# Designing a minibinder for a Carboxydocella sporulation and spore germination protein

Target sequence: MSRFWQWTAIIAALVLLGGCLGRPQAGSPPAAPPNTVTREITLYFADIQAEKVTPERRQVQVEPDQALVPVIVQELINGPRVKGHFPTIPPGTRLLDWKLEKGLLTLNFSREIQVNHPGGTAGEAMTIYSLVTSLTELPEVREVQFLVEGEKNEAIWGHADTTRPFKRNPDMIDKP

Starting binder: EEKTEEIKEFIKKEYEKLKKKSNGNFDKYKKNFEKILEKIKKKYGDYLDEYSMQYYAFMLMVQMRDKGNPLLKE

Backbone model:
Amino acid sequence: MSRFWQWTAIIAALVLLGGCLGRPQAGSPPAAPPNTVTREITLYFADIQAEKVTPERRQVQVEPDQALVPVIVQELINGPRVKGHFPTIPPGTRLLDWKLEKGLLTLNFSREIQVNHPGGTAGEAMTIYSLVTSLTELPEVREVQFLVEGEKNEAIWGHADTTRPFKRNPDMIDKP
Amino acid sequence: EEKTEEIKEFIKKEYEKLKKKSNGNFDKYKKNFEKILEKIKKKYGDYLDEYSMQYYAFMLMVQMRDKGNPLLKE
């Protein structure tokens, strides 16, 4: 049980010197970004009325050939940053796996996407179309299939038939 | 954690109290959301992250207002 109190104090002092952290990642940066590029993605969150999903543009740092599907899903899980946009993904949800084949994107979520969802048709629509609309911004994604813990479910959230994939629905999108 | 279920039940109870007062008035729902969020923050702000507070306050408010979304197909 060695103690790092002296080392912890040194690390804390470096953090207090913020500007040094901005420059002197010169030794051992914990997250050295390699050749990252800035990509703009469009995410869709609920508005306060929960009748439509509304766009929120976001810049992300990714490697040049990084797949955007898991990035988009993680940003939706992280939630909105714009006032008046509301979260749509149940807390604790994780993307376990995904596969894109011939325009069909299959998403395999942890159980929390179902069990932590309070239900209701408007809330269900916000969860579905937040994901589908955000992911179909990618031209290679035409429709989205949901799995929970590797399996299809007849009605993950109680109303919509989730054994079948969902397509982008312009009627669910808030248009200016 | 065990607090998550307690918090969901607290939120549901608060919205059940306001259910009759809302009677389909969306402006009343908006004010109720802000009031519920403040109650959650006062009671559970040391235990619940901000994302979870906003998610449950919002989604449970929507559930209490919900009259069916005709754009969802069964």
């Amino acid at each position: 049980m060695s103690r790092f109190w002296q080392w912890t104090a040194i690390i804390a002092a470096l953090v207090l010197l913020g500007g040094c952290l901005g420059r002197p990642q010169a030794g051992s940066p914990p997250a050295a970004p390699p050749n990252t590029v800035t990509r703009e993605i469009t995410l869709y969150f609920a508005d306060i009325q929960a009748e439509k999903v509304t766009p929120e543009r976001r810049q992300v740092q990714v490697e040049p050939d990084q797949a955007l599907v898991p990035v988009i899903v993680q940003e939706l899980i992280n939630g909105p940053r714009v006032k008046g946009h509301f979260p749509t993904i149940p807390p604790g949800t994780r993307l376990l796996d995904w596969k894109l084949e011939k325009g069909l994107l299959t998403l395999n979520f942890s159980r929390e996407i179902q069990v932590n969802h309070p239900g209701g048709t408007a809330g269900e629509a916000m969860t579905i179309y937040s994901l589908v609309t955000s992911l179909t911004e990618l031209p290679e994604v035409r429709e989205v299939q949901f799995l929970v813990e590797g399996e299809k479910n007849e009605a993950i959230w109680g109303h919509a038939d989730t054994t079948r994939p969902f397509k982008r629905n312009p009627d669910m999108i808030d248009k200016p | 954690e065990e607090k998550t279920e307690e918090i969901k039940e607290f939120i549901k109870k608060e919205y059940e109290k306001l259910k009759k007062k809302s009677n389909g008035n969306f402006d009343k729902y908006k004010k109720n959301f802000e009031k519920i969020l403040e109650k959650i923050k006062k009671k559970y702000g040391d235990y619940l992250d901000e994302y979870s507070m906003q998610y449950y306050a919002f989604m449970l408010m929507v559930q209490m207002r919900d009259k069916g979304n005709p754009l969802l197909k069964e």

Every structure and effect described here comes from computed predictions, not measurements.

## Binder helices 2 and 3

Trial 1 takes the starting binder as its baseline and makes F33L/K41L in helix 2. F33 rests against target F86, while K41 has no regular partner. If we introduce the pair, we can expect looser binding. The binder shifts, L33 leaves the target, and L60 loses target P118. L41 grazes target I10, so the new hydrophobic side chain may encourage a competing placement.

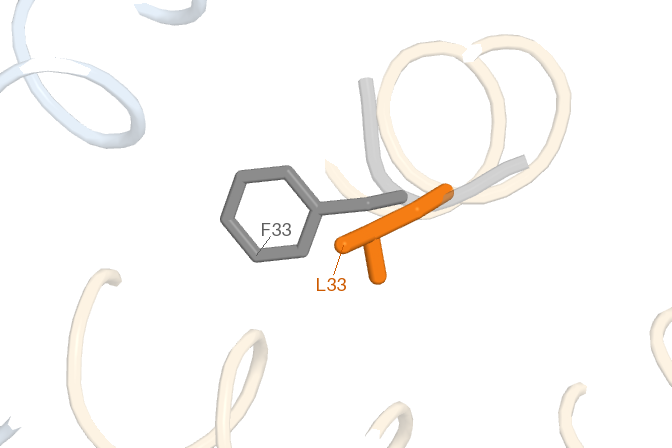
F33L, with the old binder laid onto the new pose and no target residue near enough to draw; close-ups show old side chains in gray, new ones in orange and target residues in blue. Dashes in these pictures mark polar contacts in a single prediction; the text counts only contacts that most of the models share.

Trial 2 is Y51F/M61E/R65V/L71I. Y51 lies against target N78, G79, P87 and P91 and hydrogen-bonds to the backbone of target I89. R65 bonds to the backbone of target Q49 and forms a salt bridge with target E51. M61 brushes target I48, and L71 has no lasting contact. Against the baseline, this variant is predicted to be a far poorer binder. It cannot be placed reliably. Removing the tyrosine hydroxyl and the arginine charge could both contribute, but their effects cannot be separated.

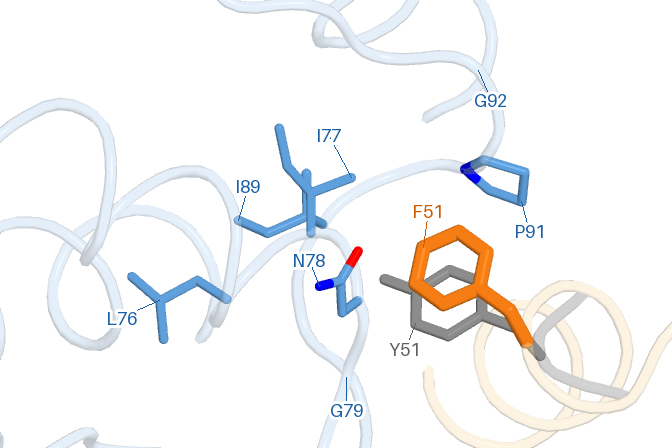
Y51F, laid onto the earlier pose, near target N78, G79, I89 and P91.

Trial 3 is F33L/F58Y/D66E/L71A. F33 touches target F86, and F58 sits among target A46, D47, I48, A50 and F86. D66 bonds to the backbone of target T121 and A122, and L71 is free of the target. In this binder, the mutations leave predicted binding about the same, and the baseline stands. Y58 adds backbone hydrogen bonds to target D47 and A50, and E66 adds a bond to target T121, while V62 loses target A122. Extra hydrogen bonds need not pay, perhaps because polar groups must shed water to form them. L33 keeps target F86 here, which casts suspicion on K41L in trial 1.

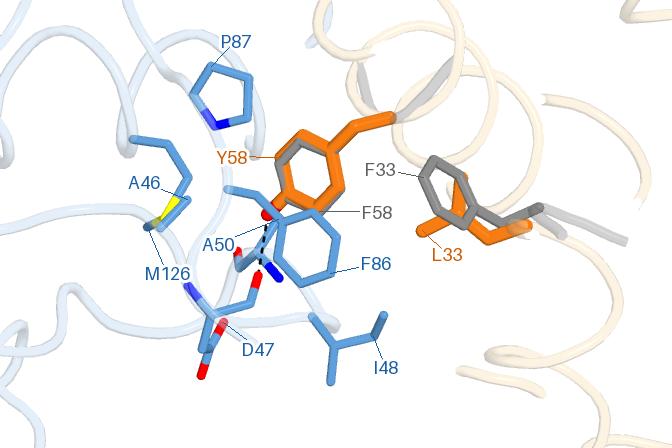
F58Y and F33L beside target A46, D47, I48, A50 and F86.

## The middle of helix 3

Trial 4 is Y55D/M61W. Y55 spreads across the target loop from P87 to P91 and reaches target P118, whereas M61 only skims target I48. The predicted outcome is a large loss of affinity, with no dependable pose. Prolines pack well against aromatic rings, so a small, charged aspartate probably suits this surface badly. The bulky tryptophan may also interfere.

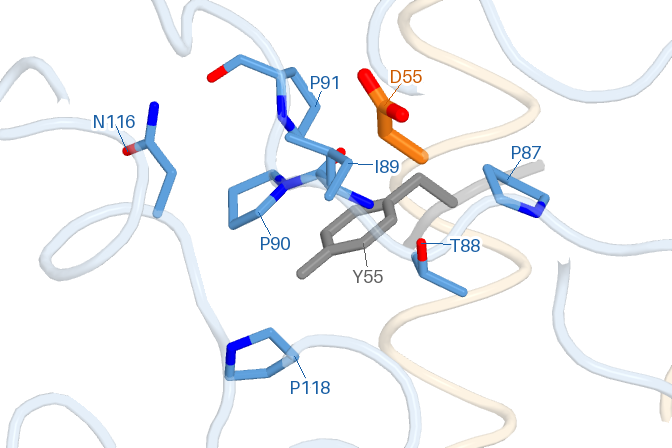
Y55D, laid onto the earlier pose, with target P87 to P91 and P118.

Trial 5 is Q54E/F58V/Q63Y. Q54 lightly touches target P87, and F58 lies between target I48 and F86. Q63 contacts target P118 and G119, bonding to the backbone of the proline. Modelling the three mutations suggests much poorer binding. No convincing complex emerges. Shrinking F58 may leave a gap in this setting, though the result cannot be pinned on one mutation.

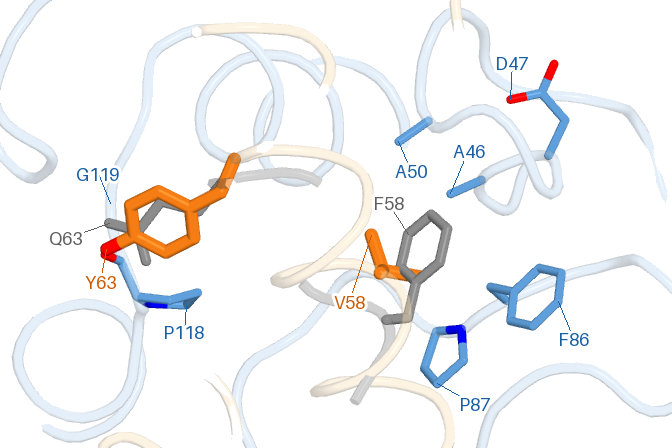
F58V and Q63Y with target A46, A50, F86, P118 and G119.

Trial 6 is F58E/V62I/R65I/L71F. It replaces the F58 ring, the V62 side chain that meets target A50 and A122, the R65 salt bridge to target E51, and the unengaged L71. If we introduce these mutations, the prediction is far looser binding. The pose is again uncertain. Glutamate would bring a charge into a largely nonpolar site near acidic target D47, and isoleucine cannot form a salt bridge. Either could be costly.

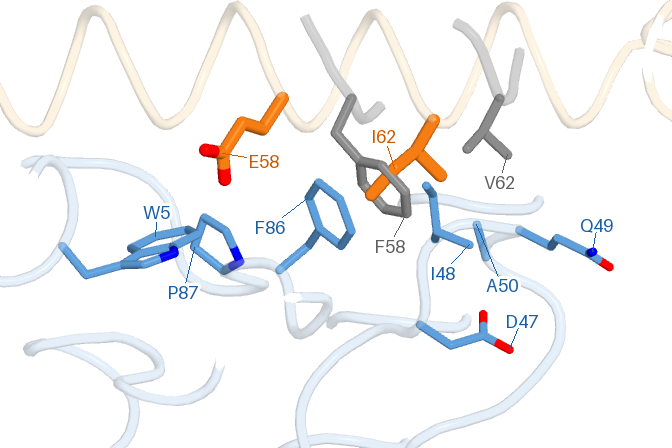
F58E and V62I near target D47, I48, A50 and F86.

## Helix 3 and the target's glycine-rich loop

Trial 7 is F33L/Q63Y/N69P. F33 meets target F86, Q63 meets target P118 and G119, and N69, in a loop, grazes target E51 and A122. Against the baseline, the variant is predicted to be a better binder, and it becomes the new baseline. L33 retains target F86, and P69 makes no steady contact. Y63 gives up the backbone bond but covers target P118, G119 and G120. Glycines leave the backbone exposed, so a flat ring plausibly fits well here, although the three mutations share the credit.

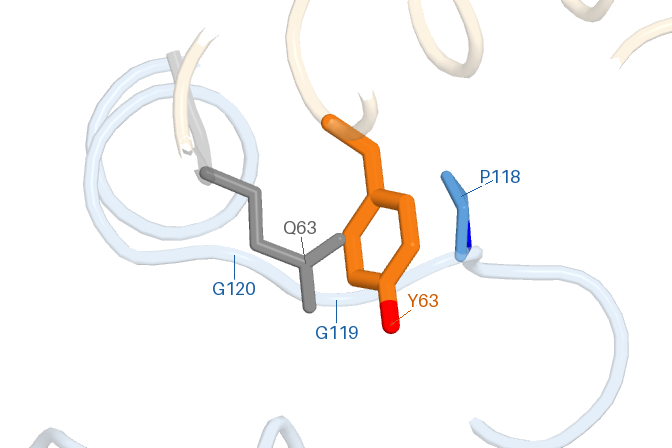
Q63Y against target P118, G119 and G120.

Trial 8 is N25K/S52T/Q54E/D66E. N25 is away from the target, S52 touches target P91, and Q54 brushes target P87. D66 now only just reaches target T121 and A122. In this binder, the set boosts predicted binding and is carried forward. K25 stays clear, T52 keeps target P91, and E54 settles against target P87. E66 contacts target G120 and hydrogen-bonds to target T121 and A122, probably helped by its extra methylene. Y55 and R65 also gain bonds, to target N116 and Q49 respectively. The baseline now holds two of the mutations from trial 5, so neither is harmful in every setting.

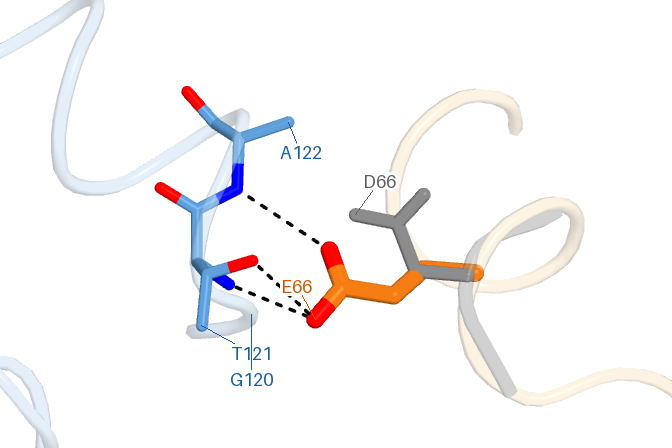
D66E beside target G120, T121 and A122.

## The aromatic contacts and their surroundings

Trial 9 is L33K/Y51D. L33 lies against target I48 and F86. Y51 spans target I77 to G79, P87 and P91, and bonds to the backbone of target I89. The predicted outcome is a large drop in affinity, and the binder finds no reliable position. Both mutations put charges on largely nonpolar surfaces. As in trial 2, the loss of Y51 is a likely contributor.

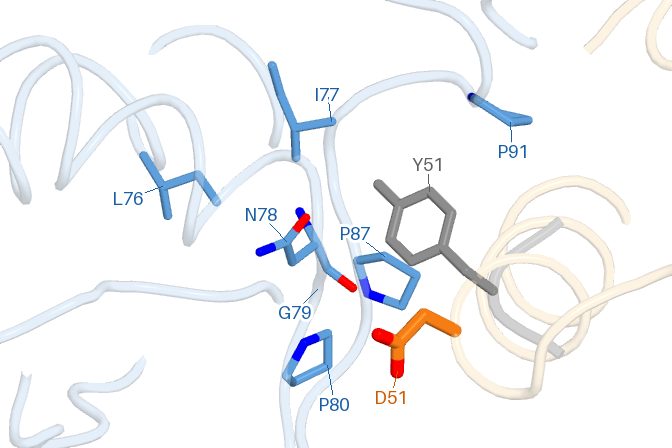
Y51D near target I77, N78, G79, P87 and P91.

Trial 10 is K30D/L33I/F58Y/Y63F. K30, L33 and F58 all touch target I48, the latter two also meet target F86, and Y63 covers target P118 to G120. The calculation suggests poorer binding, so the baseline stays. I33 loses target I48, and Y55 loses its bond to target N116. D30 and F63 keep the old contacts. Y58 again bonds to the backbone of target D47 and A50 without an overall gain. Weaker packing around target I48 is one possible explanation.

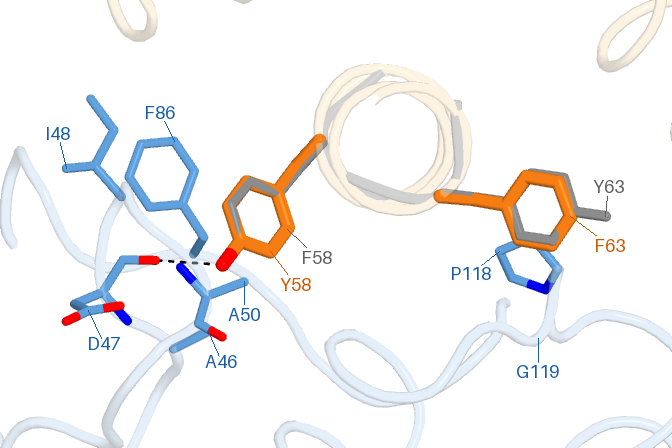
F58Y and Y63F with target D47, I48, A50, F86, P118 and G119.

Trial 11 is V62A/E74N. V62 sits against target A50 and A122, while the terminal E74 has no steady partner. If we introduce both, we can expect tighter binding, and this variant becomes the baseline. A62 barely reaches target A50, and N74 remains free. F26 gains target I48, and Y56 takes over the target N116 bond from Y55, but Y63 loses target P118 and R65 trades a bond to target Q49 for packing. A smaller residue may let the helix settle differently, though these exchanges do not clearly explain the gain.

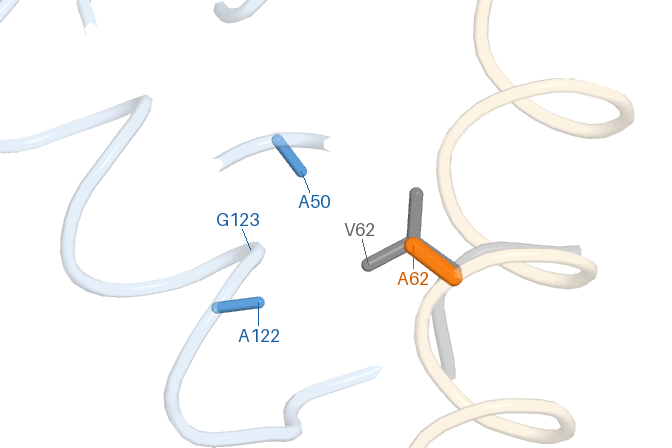
V62A near target A50, A122 and G123.

Trial 12 is K41L/P70G, at two positions without regular target contact. Against the baseline, the pair is predicted to give a much poorer binder. The pose moves, L41 meets target W7, and F26 and K30 lose their hold on the target's I48 region. Both variants carrying K41L shift and touch the target's hydrophobic N-terminal stretch, which suggests that the leucine draws the binder out of place. Added flexibility from G70 may contribute.

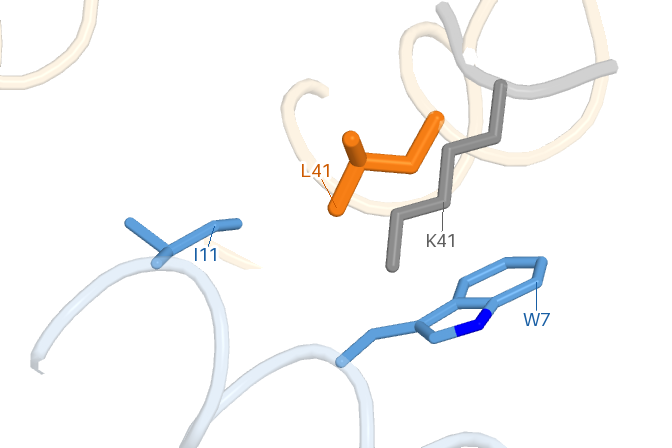
K41L near target W7 and I11, with the old binder laid onto the new pose.

## Around target I48, F86 and P87

Trial 13 is F26R/M53I/F58V/L72F. F26 touches target I48 and Q49, and F58 still contacts target A46 to I48, A50 and F86. M53 and L72 have no steady partners. In this binder, the mutations raise predicted affinity and are kept. V58 touches only target I48 and F86, and the other new residues stay off the target. Y29, E34 and L37 now reach target Q49, I48 and F86 respectively, although L33 loses target F86, and M59 and L60 lose target P118. Removing two rings may let helix 2 engage more broadly. F58V was also part of the losing trial 5, so its effect appears to depend on its neighbours.

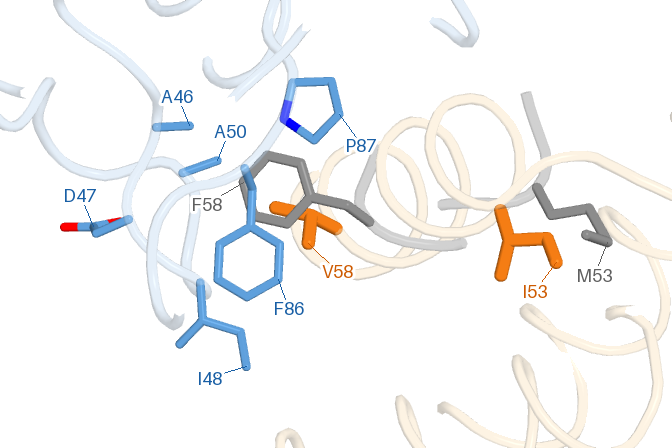
F58V and M53I, with target A46, I48, A50, F86 and P87.

Trial 14 is Y55F/M59G/Y63Q/E66D. Y55 covers target P87 to P91 and P118, and M59 meets target A50, G123 and M126. Y63 and E66 hold the target stretch from P118 to A122. The predicted outcome is a loss of affinity, leaving the baseline in place. F55 preserves the ring's contacts, and Q63 bonds to the backbone of target P118 and G119. However, G59 touches nothing and D66 only grazes target A122. Those lost contacts are the likeliest causes, and glycine also tends to destabilize helices.

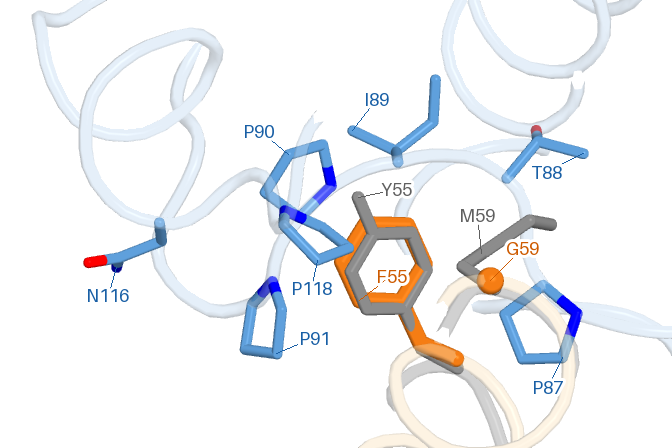
Y55F and M59G with target P87 to P91, N116 and P118.

Trial 15 is L33Y/E54D. L33 touches target I48, and E54 lies along target F86 and P87. The model suggests far poorer binding, and the variant is set aside. Both new residues keep those partners, but the pose shifts, and Y29, K30 and E34 lose target Q49 or I48. The larger tyrosine may wedge helix 2 away, although the shorter aspartate could also play a part.

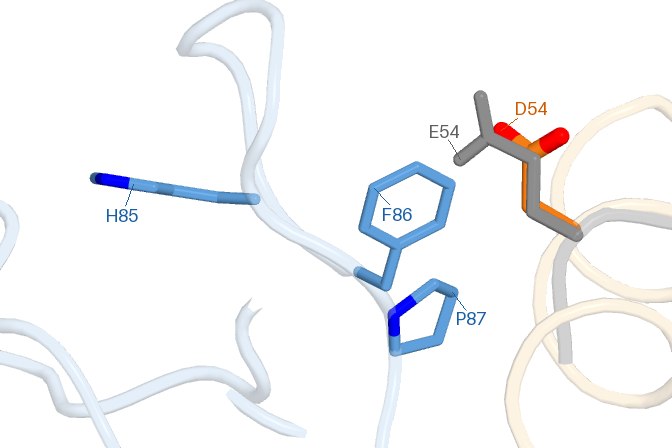
E54D beside target H85, F86 and P87.

## What the target asks of a binder

The best design comes from trial 13. It has a confidently modelled interface and is predicted to bind far better than the starting binder.

Final binder: EEKTEEIKEFIKKEYEKLKKKSNGKRDKYKKNLEKILEKIKKKYGDYLDEYTIEYYAVMLMAYMREKGPPLFKN

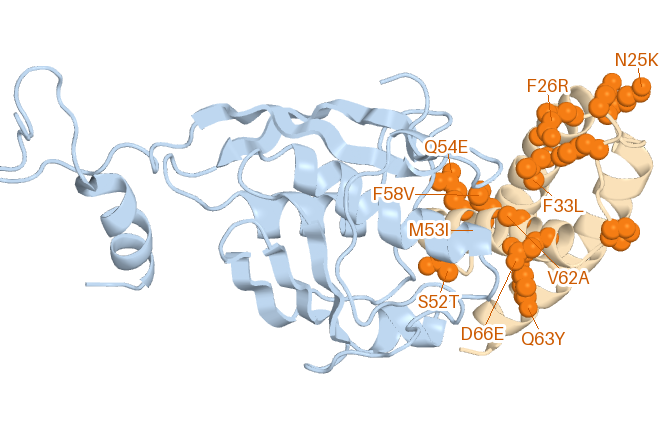
The final complex, with the target in pale blue, the binder in pale orange and the side chains that differ from the start as orange spheres.

The predictions favor an interface carried by binder helix 3, although no trial isolates a single mutation. They favor tyrosine at 51, for packing and a bond to target I89, and an aromatic ring at 55 over the target's prolines, supported by T52, E54 and Y56. They also favor a long hydrophobic residue at 59, a ring at 63 over target P118 to G120, arginine at 65 for target E51, and glutamate at 66 to reach target T121 and A122.

Around target I48 and F86, they favor modest nonpolar side chains: leucine at binder positions 33 and 37 and, in the final setting, valine at 58, with alanine nearby at 62. They argue against charges at 33, 51, 55 or 58, tyrosine at 33, glycine at 59, and leucine at 41, where it may invite a competing pose.